# Binding the S1 motif domain at F15

F15 is the residue that gives this site its character: a phenylalanine on a loop of the target, next to the acidic D14 and close to V13. Around it the surface is mostly polar and charged. Lysines K60, K63, K95 and K98 supply positive charge, E26 and E58 supply negative charge, and H30, H99 and H114 add aromatic rings. The target is an S1 motif domain-containing protein from the Parcubacteria group, a fold best known for binding RNA.

Target sequence: MGDDVDGEVTGIVDFGLFLKIEEGLEGLVHISEMDWSLVENPRLLFKVNEKLKARIIEIKDGKISLSIKALKDNPWKDADKKYSKDQKVDAVIIKYNKHGALASIEEGVAGLVHVSEFGTDDKLRATLELGKKYPFTITLFDPKEQKMALTYGEGK

The binder is an 81-residue helical minibinder. Its helix 3 runs past the F15 loop towards K98 and H99, and its helix 4 crosses H30, E58 and K63 to reach F18 and E26.

Starting design: SPEDEKKVEEIKKLFKELLKGDSEEAYEKVEEILKGKSYEEVYELIRRAVEELIFEGFNSKRVRRVEIRVLQRIAHRRRNQ

Folding the sequences together gives this model.
């Protein structure tokens, strides 16, 4: 359905925020539904008692799931017109995880640079520093699944 | 920890069941694993399970939907004590 509702933030936790839509009716905005870009700390973006708008994305067993990012332009929607496999792109390292590094090619579009290219996490972090931009080649691009993989293109 | 790793594997198994279809029993088992844990601890365990499932090739939107439903159930219980 996708109904848009106004609400008031009643609580903020590590995985999201709670939004009161009307008396006795509260929904959850999961952290992944706050922005198309990676959100690390919801408390830096929202405050309790803040009024905001969200879209209902699921109602199940009387529980309401909400999305703030659904009200924003989806950067993946026409991404196949801008990006494709084997394309060279510049990307900024925004996060590390156990599989590698997450690198952003534009706001809301990021891909994984796998640790196996470097052998170890230590070598990955020494080569690709957080917050810095590097050249990559897209090795997997699936905008339907909002998935991208990158390989470091500045070999030498 | 070894105990946390065991819980992550149990959560992954139950999430795989929930990806095939809703099961009140499966939701309840996940909730039992997470009973008594802080929201921070709950999210840490669930986030690890989700990341591993997505890496293993499971559909990210469907896995995320299961995560949200589980978190909703846990939050609903605690906020309506």
């Amino acid at each position: 359905m996708g109904d848009d509702v106004d609400g008031e933030v009643t609580g903020i936790v590590d995985f999201g925020l709670f939004l009161k839509i009307e008396e006795g009716l509260e929904g959850l905005v999961h952290i992944s539904e706050m922005d198309w870009s990676l959100v690390e700390n919801p408390r830096l973006l929202f405050k309790v008692n803040e009024k905001l708008k969200a879209r209902i994305i699921e109602i199940k067993d009387g529980k309401i799931s909400l999305s703030i990012k659904a009200l924003k332009d989806n950067p993946w929607k026409d991404a196949d017109k801008k990006y494709s496999k084997d394309q060279k792109v510049d990307a900024v390292i925004i996060k590390y995880n156990k599989h590698g590094a997450l690198a952003s090619i534009e706001e809301g579009v990021a891909g994984l640079v796998h640790v196996s290219e470097f052998g170890t996490d230590d070598k990955l972090r020494a080569t690709l520093e957080l917050g810095k931009k590097y050249p990559f080649t897209i090795t997997l691009f699936d905008p339907k699944e909002q998935k991208m993989a990158l390989t470091y293109g500045e070999g030498k | 920890s070894p105990e946390d790793e065991k819980k992550v594997e149990e959560i992954k198994k139950l999430f795989k069941e929930l990806l095939k279809g809703d099961s009140e029993e499966a939701y309840e088992k996940v909730e039992e694993i997470l009973k008594g844990k802080s929201y921070e601890e709950v999210y840490e365990l669930i986030r690890r399970a989700v990341e591993e499932l997505i890496f293993e090739g499971f559909n990210s939107k469907r896995v995320r939907r299961v995560e949200i439903r589980v978190l909703q159930r846990i939050a609903h219980r605690r906020r309506n004590q």

Every structure and every verdict below was computed by prediction; nothing was measured at the bench. Each candidate was compared with the current lead, which at first was the starting design.

## From the F15 loop to H30

The first candidate carried three mutations, Y39D, I54M and L71H. Binder Y39 lay against target V13 and F15, L71 also rested on F15, and I54 had no steady partner. Predicted binding was essentially unchanged, and the current lead stayed in place. D39 still sat against V13 and F15, H71 touched F15 and H30, and the backbone of M54 hydrogen-bonded to target K147. Binder E67 lost its hydrogen bond to H30, so gains and losses may have offset each other.

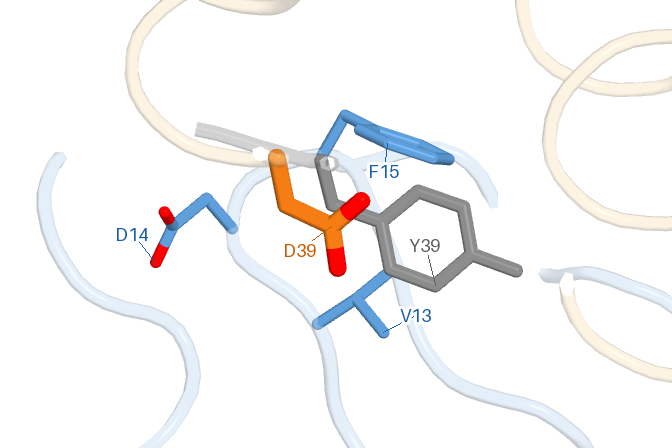
Close-up of Y39D, with the old side chain in gray, the new one in orange and target residues V13, D14 and F15 in blue. These views use one predicted model apiece and draw its polar contacts as dashes; the text follows the consensus of the predictions, so the two can differ.

I54E followed alone, at the helix 3 position with no steady target contact. The modelled interface neither improved nor deteriorated, so the lead was kept. E54 found no steady partner either, which probably explains why even a swap from greasy to charged mattered so little.

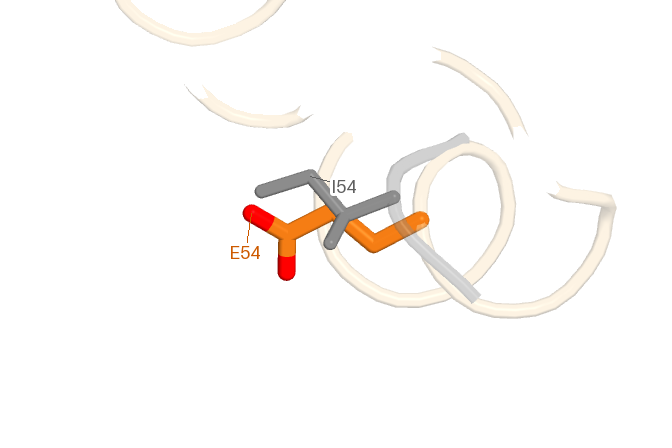
Close-up of I54E, where no target residue is close enough to be drawn.

E67K reversed a charge on helix 4. Binder E67 both hydrogen-bonded to target H30 and lay against it. The candidate was predicted to bind far worse and was dropped. The model no longer placed K67 with any confidence, so its new surroundings cannot be read. A plausible reason is that a positive lysine cannot stand in for an acid beside the histidine.

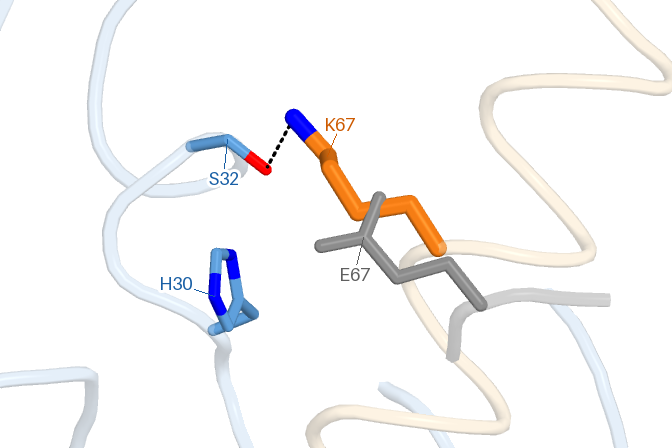
Close-up of E67K, with target residues H30 and S32.

R64Y changed a helix 4 arginine that rested on target H30 and S32. By the score it was level with the current lead, which did not change. The binder settled in a different pose, with Y64 only grazing target K95. Because the whole pose moved, the contacts do not show why the prediction held steady.

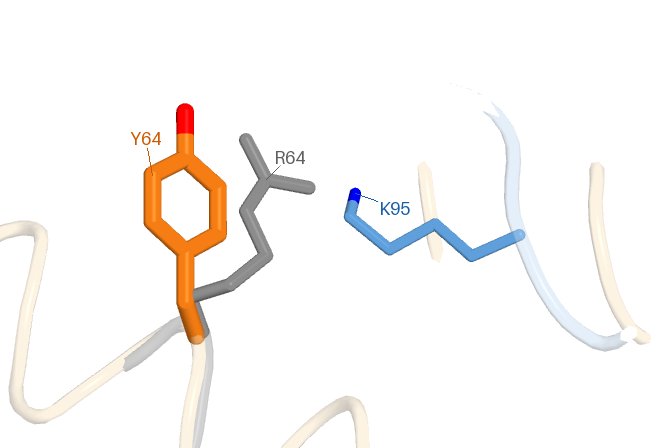
Close-up of R64Y, with the old binder laid onto the new pose and target residue K95.

## K98, K63, the E26 strand and K147

E52D shortened an acidic side chain on helix 3. Binder E52 packed against target K98 and formed a salt bridge with it. The candidate was predicted to bind better and became the current lead. D52 kept the salt bridge to K98 and added a hydrogen bond to target H99, while R64 gave up its contact with H30. The shorter acid probably suits this spot because it can serve both neighbors.

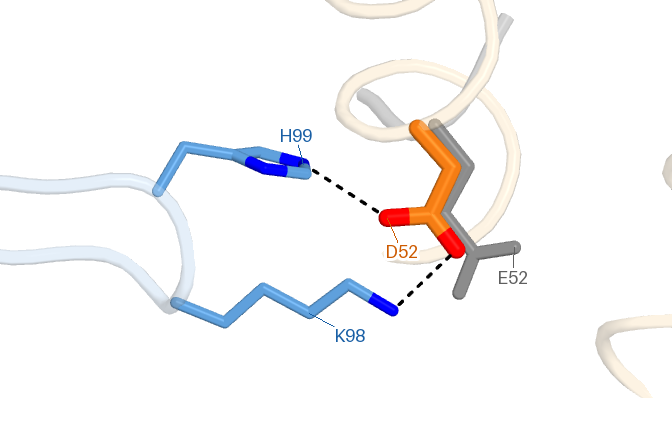
Close-up of E52D, with target residues K98 and H99.

R73Y replaced a helix 4 arginine that lay along target K63. This candidate was inferior by the score, and the lead containing D52 stayed. Y73 made only slight contact with K63, and binder D22 now sat near the like-charged target D61, although R64 regained H30. The weakened packing on K63 is the likeliest cause.

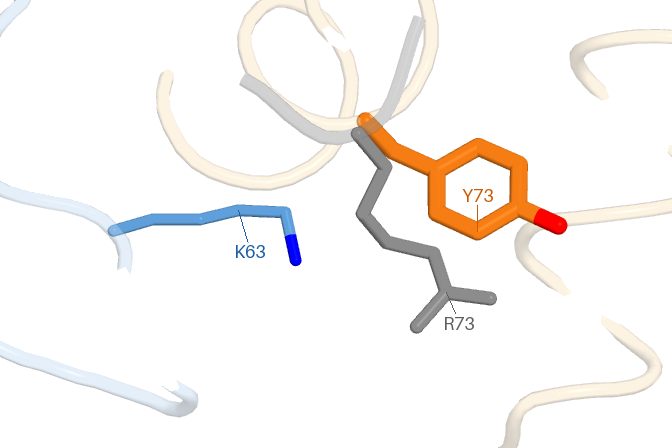
Close-up of R73Y, with target residue K63.

R79W altered the far end of helix 4. Binder R79 hydrogen-bonded to target T10, lay over F18 and formed a salt bridge with E26. The modelled interface deteriorated badly, and the mutation was not kept. The binder took up another pose, in which W79 rested on target D90, V92 and K133. Tryptophan has the bulk to cover a surface but no positive charge to pair with E26, which may be why the original arrangement was lost.

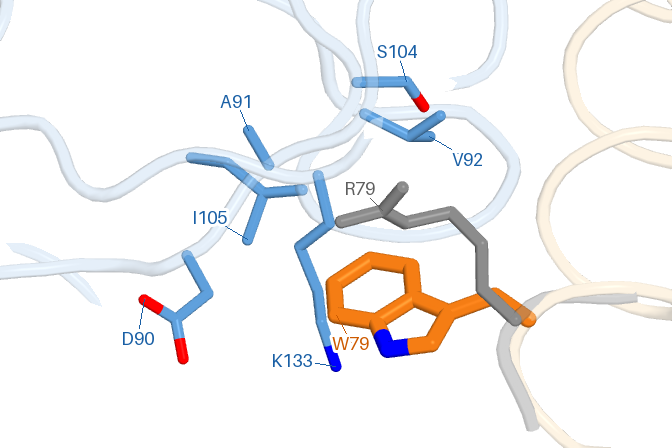
Close-up of R79W, with the old binder laid onto the new pose and target residues D90, A91, V92, S104, I105 and K133.

S60T was a small change at the start of helix 4, where binder S60 had only a glancing contact with target E145. Predicted binding did not move, and neither did the lead. T60 brushed E145 and K147. Both residues are small and carry a hydroxyl, so a minimal effect is unsurprising.

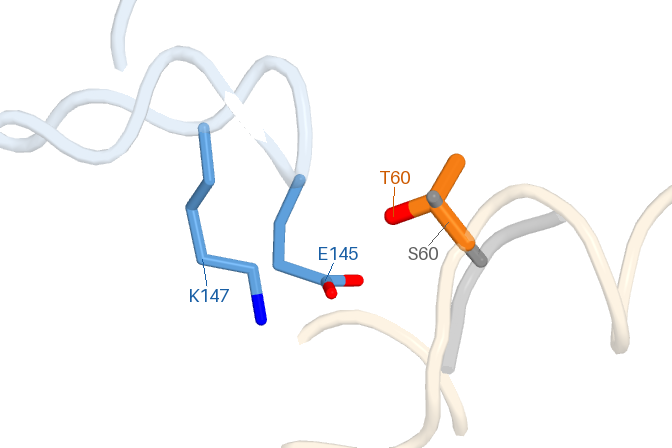
Close-up of S60T, with target residues E145 and K147.

## D14, H99 and N97

The next candidate combined Y43H, F55Y and N59S. Binder Y43 covered target D14, F15 and I31; F55 sat among H99, L112 and H114; and N59 hydrogen-bonded to E145. Together they were predicted to bind far worse, so none was carried forward. H43 kept D14 and F15 but lost I31, Y55 held its three neighbors and added a hydrogen bond to H114, and S59 still reached E145. The pose also shifted. The smaller ring at position 43 may have contributed, but the trio does not isolate it.

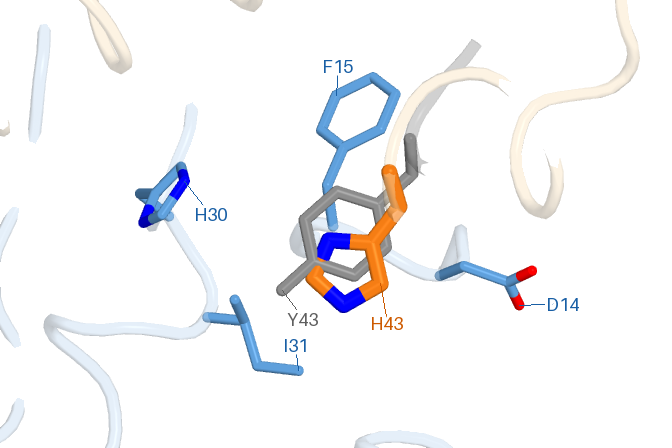
Close-up of Y43H, with target residues D14, F15, H30 and I31.

E51I put a greasy side chain in place of an acid that lay against target N97. The outcome was far worse in the prediction, and the lead was retained. I51 still rested on N97, and K61 even gained a hydrogen bond to the backbone of target K144, so the listed contacts do not account for the drop. One possible reason is the loss of negative charge close to lysines K95 and K98.

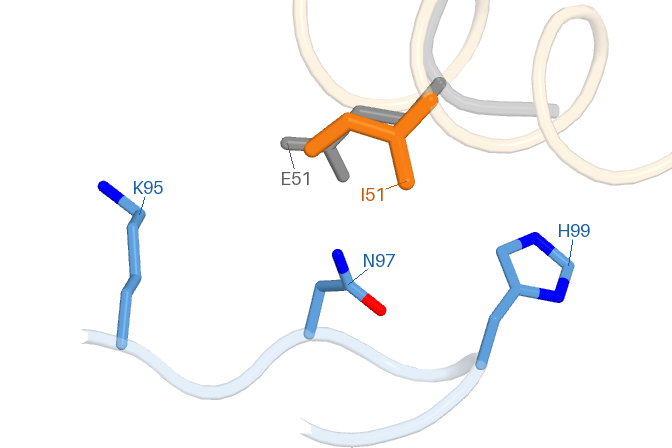
Close-up of E51I, with target residues K95, N97 and H99.

Three mutations then came together: Y39W, E51L and L71V. In the lead, Y39 touched target V13 and F15, E51 touched N97, and L71 touched F15. This candidate too was predicted to bind far worse and was set aside. None of the three new side chains was placed with confidence, so there are no new contacts to interpret. Losing the acid at position 51 may again have hurt, though the other two changes cannot be excluded.

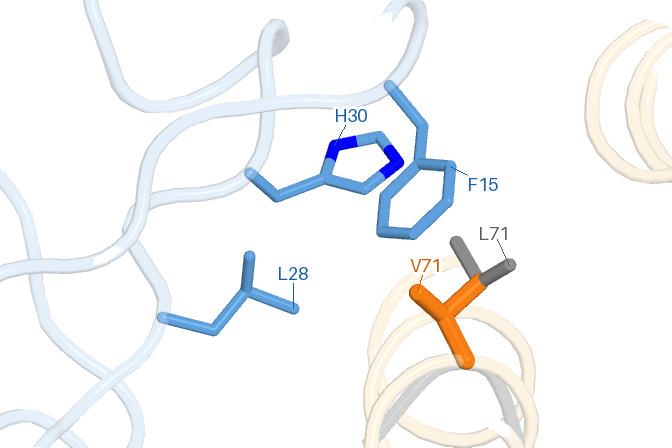
Close-up of L71V, with the variant laid onto the earlier design's pose and target residues F15, L28 and H30.

## K98, the K63 to S65 strand and F15

R48E, N59S and Q72L were tried as a set. Binder R48 had no steady target contact, N59 hydrogen-bonded to E145, and Q72 lay against L28 and K63 while its side chain hydrogen-bonded to the backbone of I64. The modelled interface improved, and all three mutations entered the current lead. E48 formed a salt bridge with target K98, S59 kept the bond to E145, and L72 lay against L28, K63 and S65 without the bond to I64. E40 no longer packed on D14. An acid facing a lysine is an attractive explanation, but the three effects were never separated.

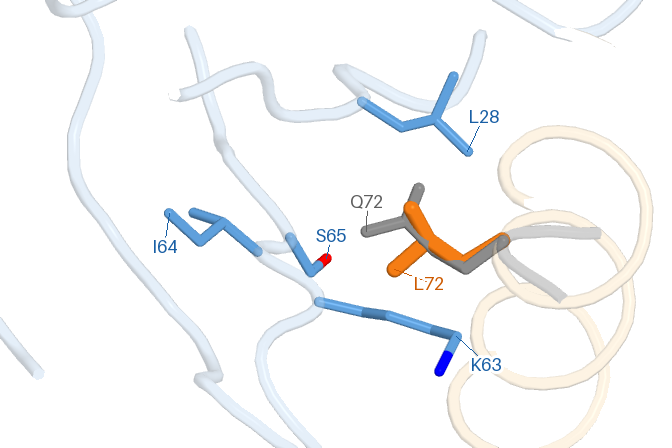
Close-up of Q72L, with target residues L28, K63, I64 and S65.

F55Y returned by itself, at the position surrounded by target H99, L112 and H114. Its predicted binding matched that of the lead, which was left alone. Y55 kept all three neighbors and gained a hydrogen bond to H114. The two rings are so alike in size that either probably fills the space, and this mutation alone is an unlikely culprit for the earlier trio's poor showing.

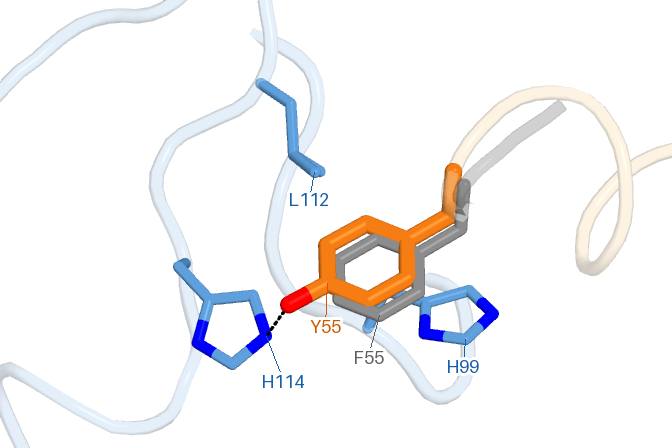
Close-up of F55Y, with target residues H99, L112 and H114.

L71A trimmed the leucine resting on target F15. The result was a tie, and the lead kept its leucine. A71 still touched F15, while binder V42 also reached F15, E40 met D14 and Y43 met I31; E67 lost its hydrogen bond to H30. Neighboring contacts may have made up for the smaller side chain.

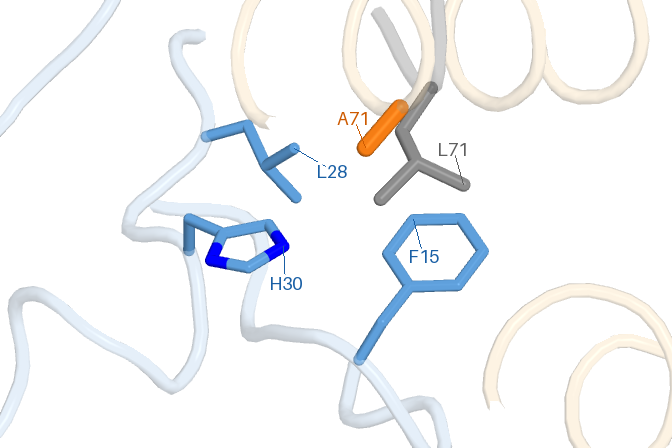
Close-up of L71A, with target residues F15, L28 and H30.

I68A made a similar cut one turn or so away on helix 4, where binder I68 lay against target H30. Here the candidate was predicted to bind worse, and the lead stood. A68 lost H30 and only skimmed L28. Alanine is probably too small to cover the histidine.

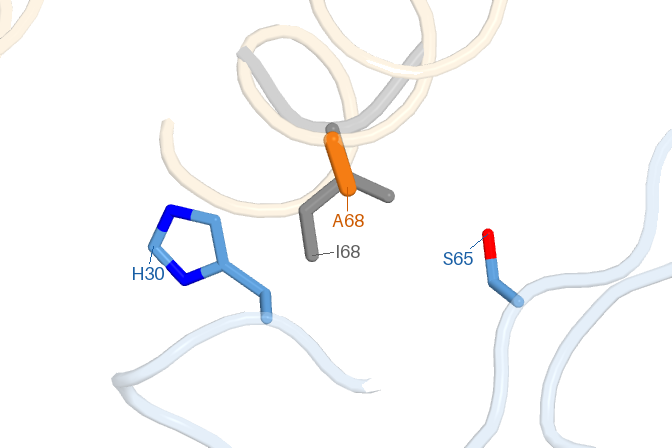
Close-up of I68A, with target residues H30 and S65.

## K95 and the H30 to E58 surface

E51P changed the helix 3 acid, which in the current lead formed a salt bridge with target K95. It proved inferior by the score and was discarded. The backbone of P51 hydrogen-bonded to H99 and that of E48 to K98, but F55 lost L112. Proline has no charge to offer K95, which is a likely part of the loss.

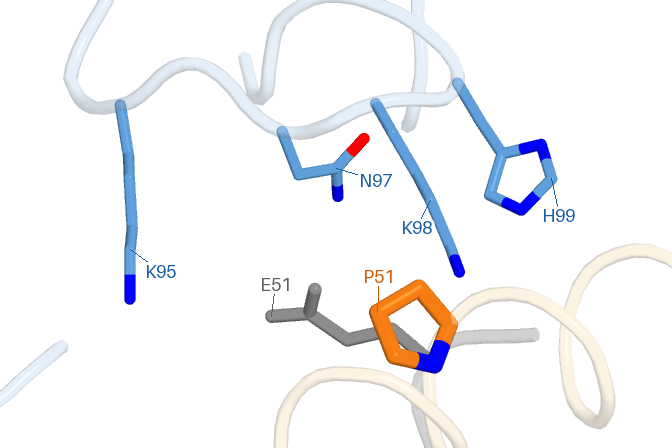
Close-up of E51P, with target residues K95, N97, K98 and H99.

I68E, R69D and R73H rewrote one face of helix 4. Binder I68 covered target H30, R69 bridged to E58 and lay along K60, and R73 rested on K63. The set was predicted to bind far worse and went no further. E68 stayed on H30 and hydrogen-bonded to S32 but came near the like-charged E33. D69 paired with K60 yet faced E58, another acid, and H73 scarcely met K63. Elsewhere, E51 lost K95 and F55 lost L112. Crowding acids against E33 and E58 probably hurt, though no single mutation can be blamed.

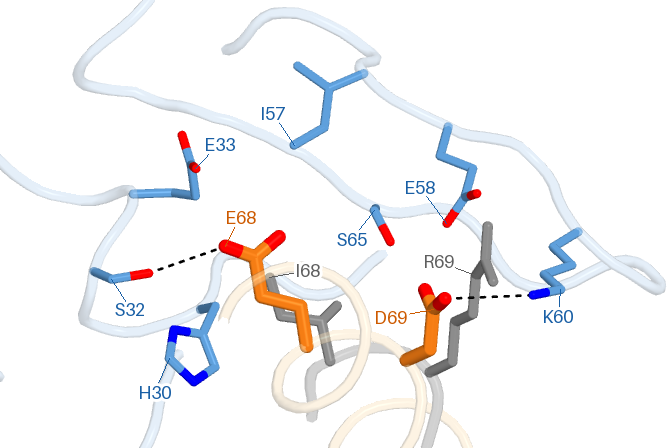
Close-up of I68E and R69D, with target residues H30, S32, E33, I57, E58, K60 and S65.

E40R, R65F and E67D were also combined. Binder E40 sat near the like-charged target D14, R65 formed a salt bridge with E58, and E67 bonded to and packed against H30. The modelled interface deteriorated, and the lead remained unchanged. R40 now lay against D14 and D67 preserved both contacts with H30, but F65 merely brushed I57 and E58. The lost salt bridge to E58 is a reasonable suspect, not an isolated cause.

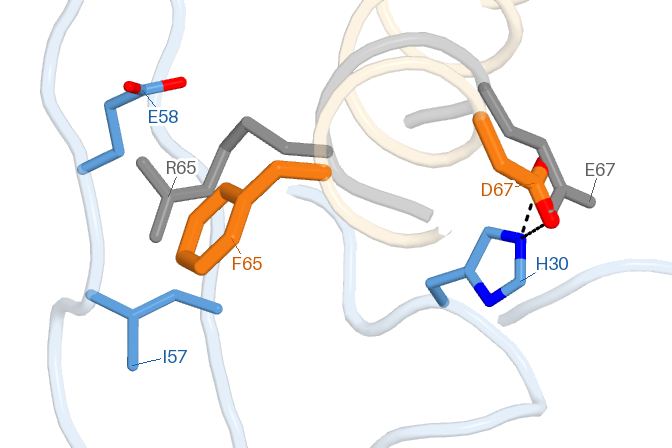
Close-up of E67D and R65F, with target residues H30, I57 and E58.

## The finished interface

The best design overall was therefore the lead carrying E52D, R48E, N59S and Q72L. It was predicted to bind far better than the starting design.

Final design: SPEDEKKVEEIKKLFKELLKGDSEEAYEKVEEILKGKSYEEVYELIREAVEDLIFEGFSSKRVRRVEIRVLLRIAHRRRNQ

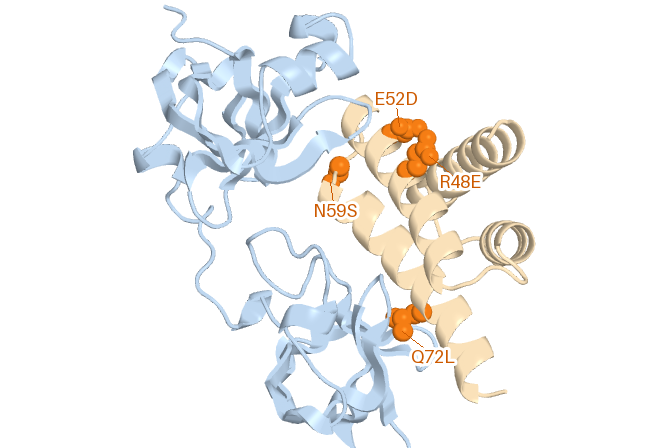
The whole final complex, with the target in pale blue, the binder in pale orange and the side chains that differ from the start as orange spheres.

## What this target wants from a binder

The predictions favor negative charge where helix 3 meets K95 and K98. Aspartate at 52 did better than glutamate. An acid at 51 looks important, since isoleucine and proline both lost ground there and leucine appeared in a failed trio. Glutamate at 48 is promising, but it arrived with two other changes.

On helix 4, the predictions favor glutamate at 67 against H30. Lysine was far worse there, while aspartate kept the contacts within a losing set. Position 68 wants a greasy side chain larger than alanine to cover H30. Arginine is preferred at 73 over tyrosine, and at 79, where it serves T10, F18 and E26, over tryptophan. Arginines at 65 and 69 pair with E58, and replacing them was tried only in losing combinations. Leucine at 72 belongs to a winning set, with its own share unknown.

Around H99, L112 and H114, position 55 accepts either phenylalanine or tyrosine. Tyrosine at 43 covers D14 and F15, but its value was never tested alone. Positions 54, 60, 64 and 71 tolerated single changes, so they are reasonable places to adjust other properties. The main things to avoid are a positive charge at 67, loss of the acid at 51, and new acids facing E33 or E58, the last judged only from a combined change.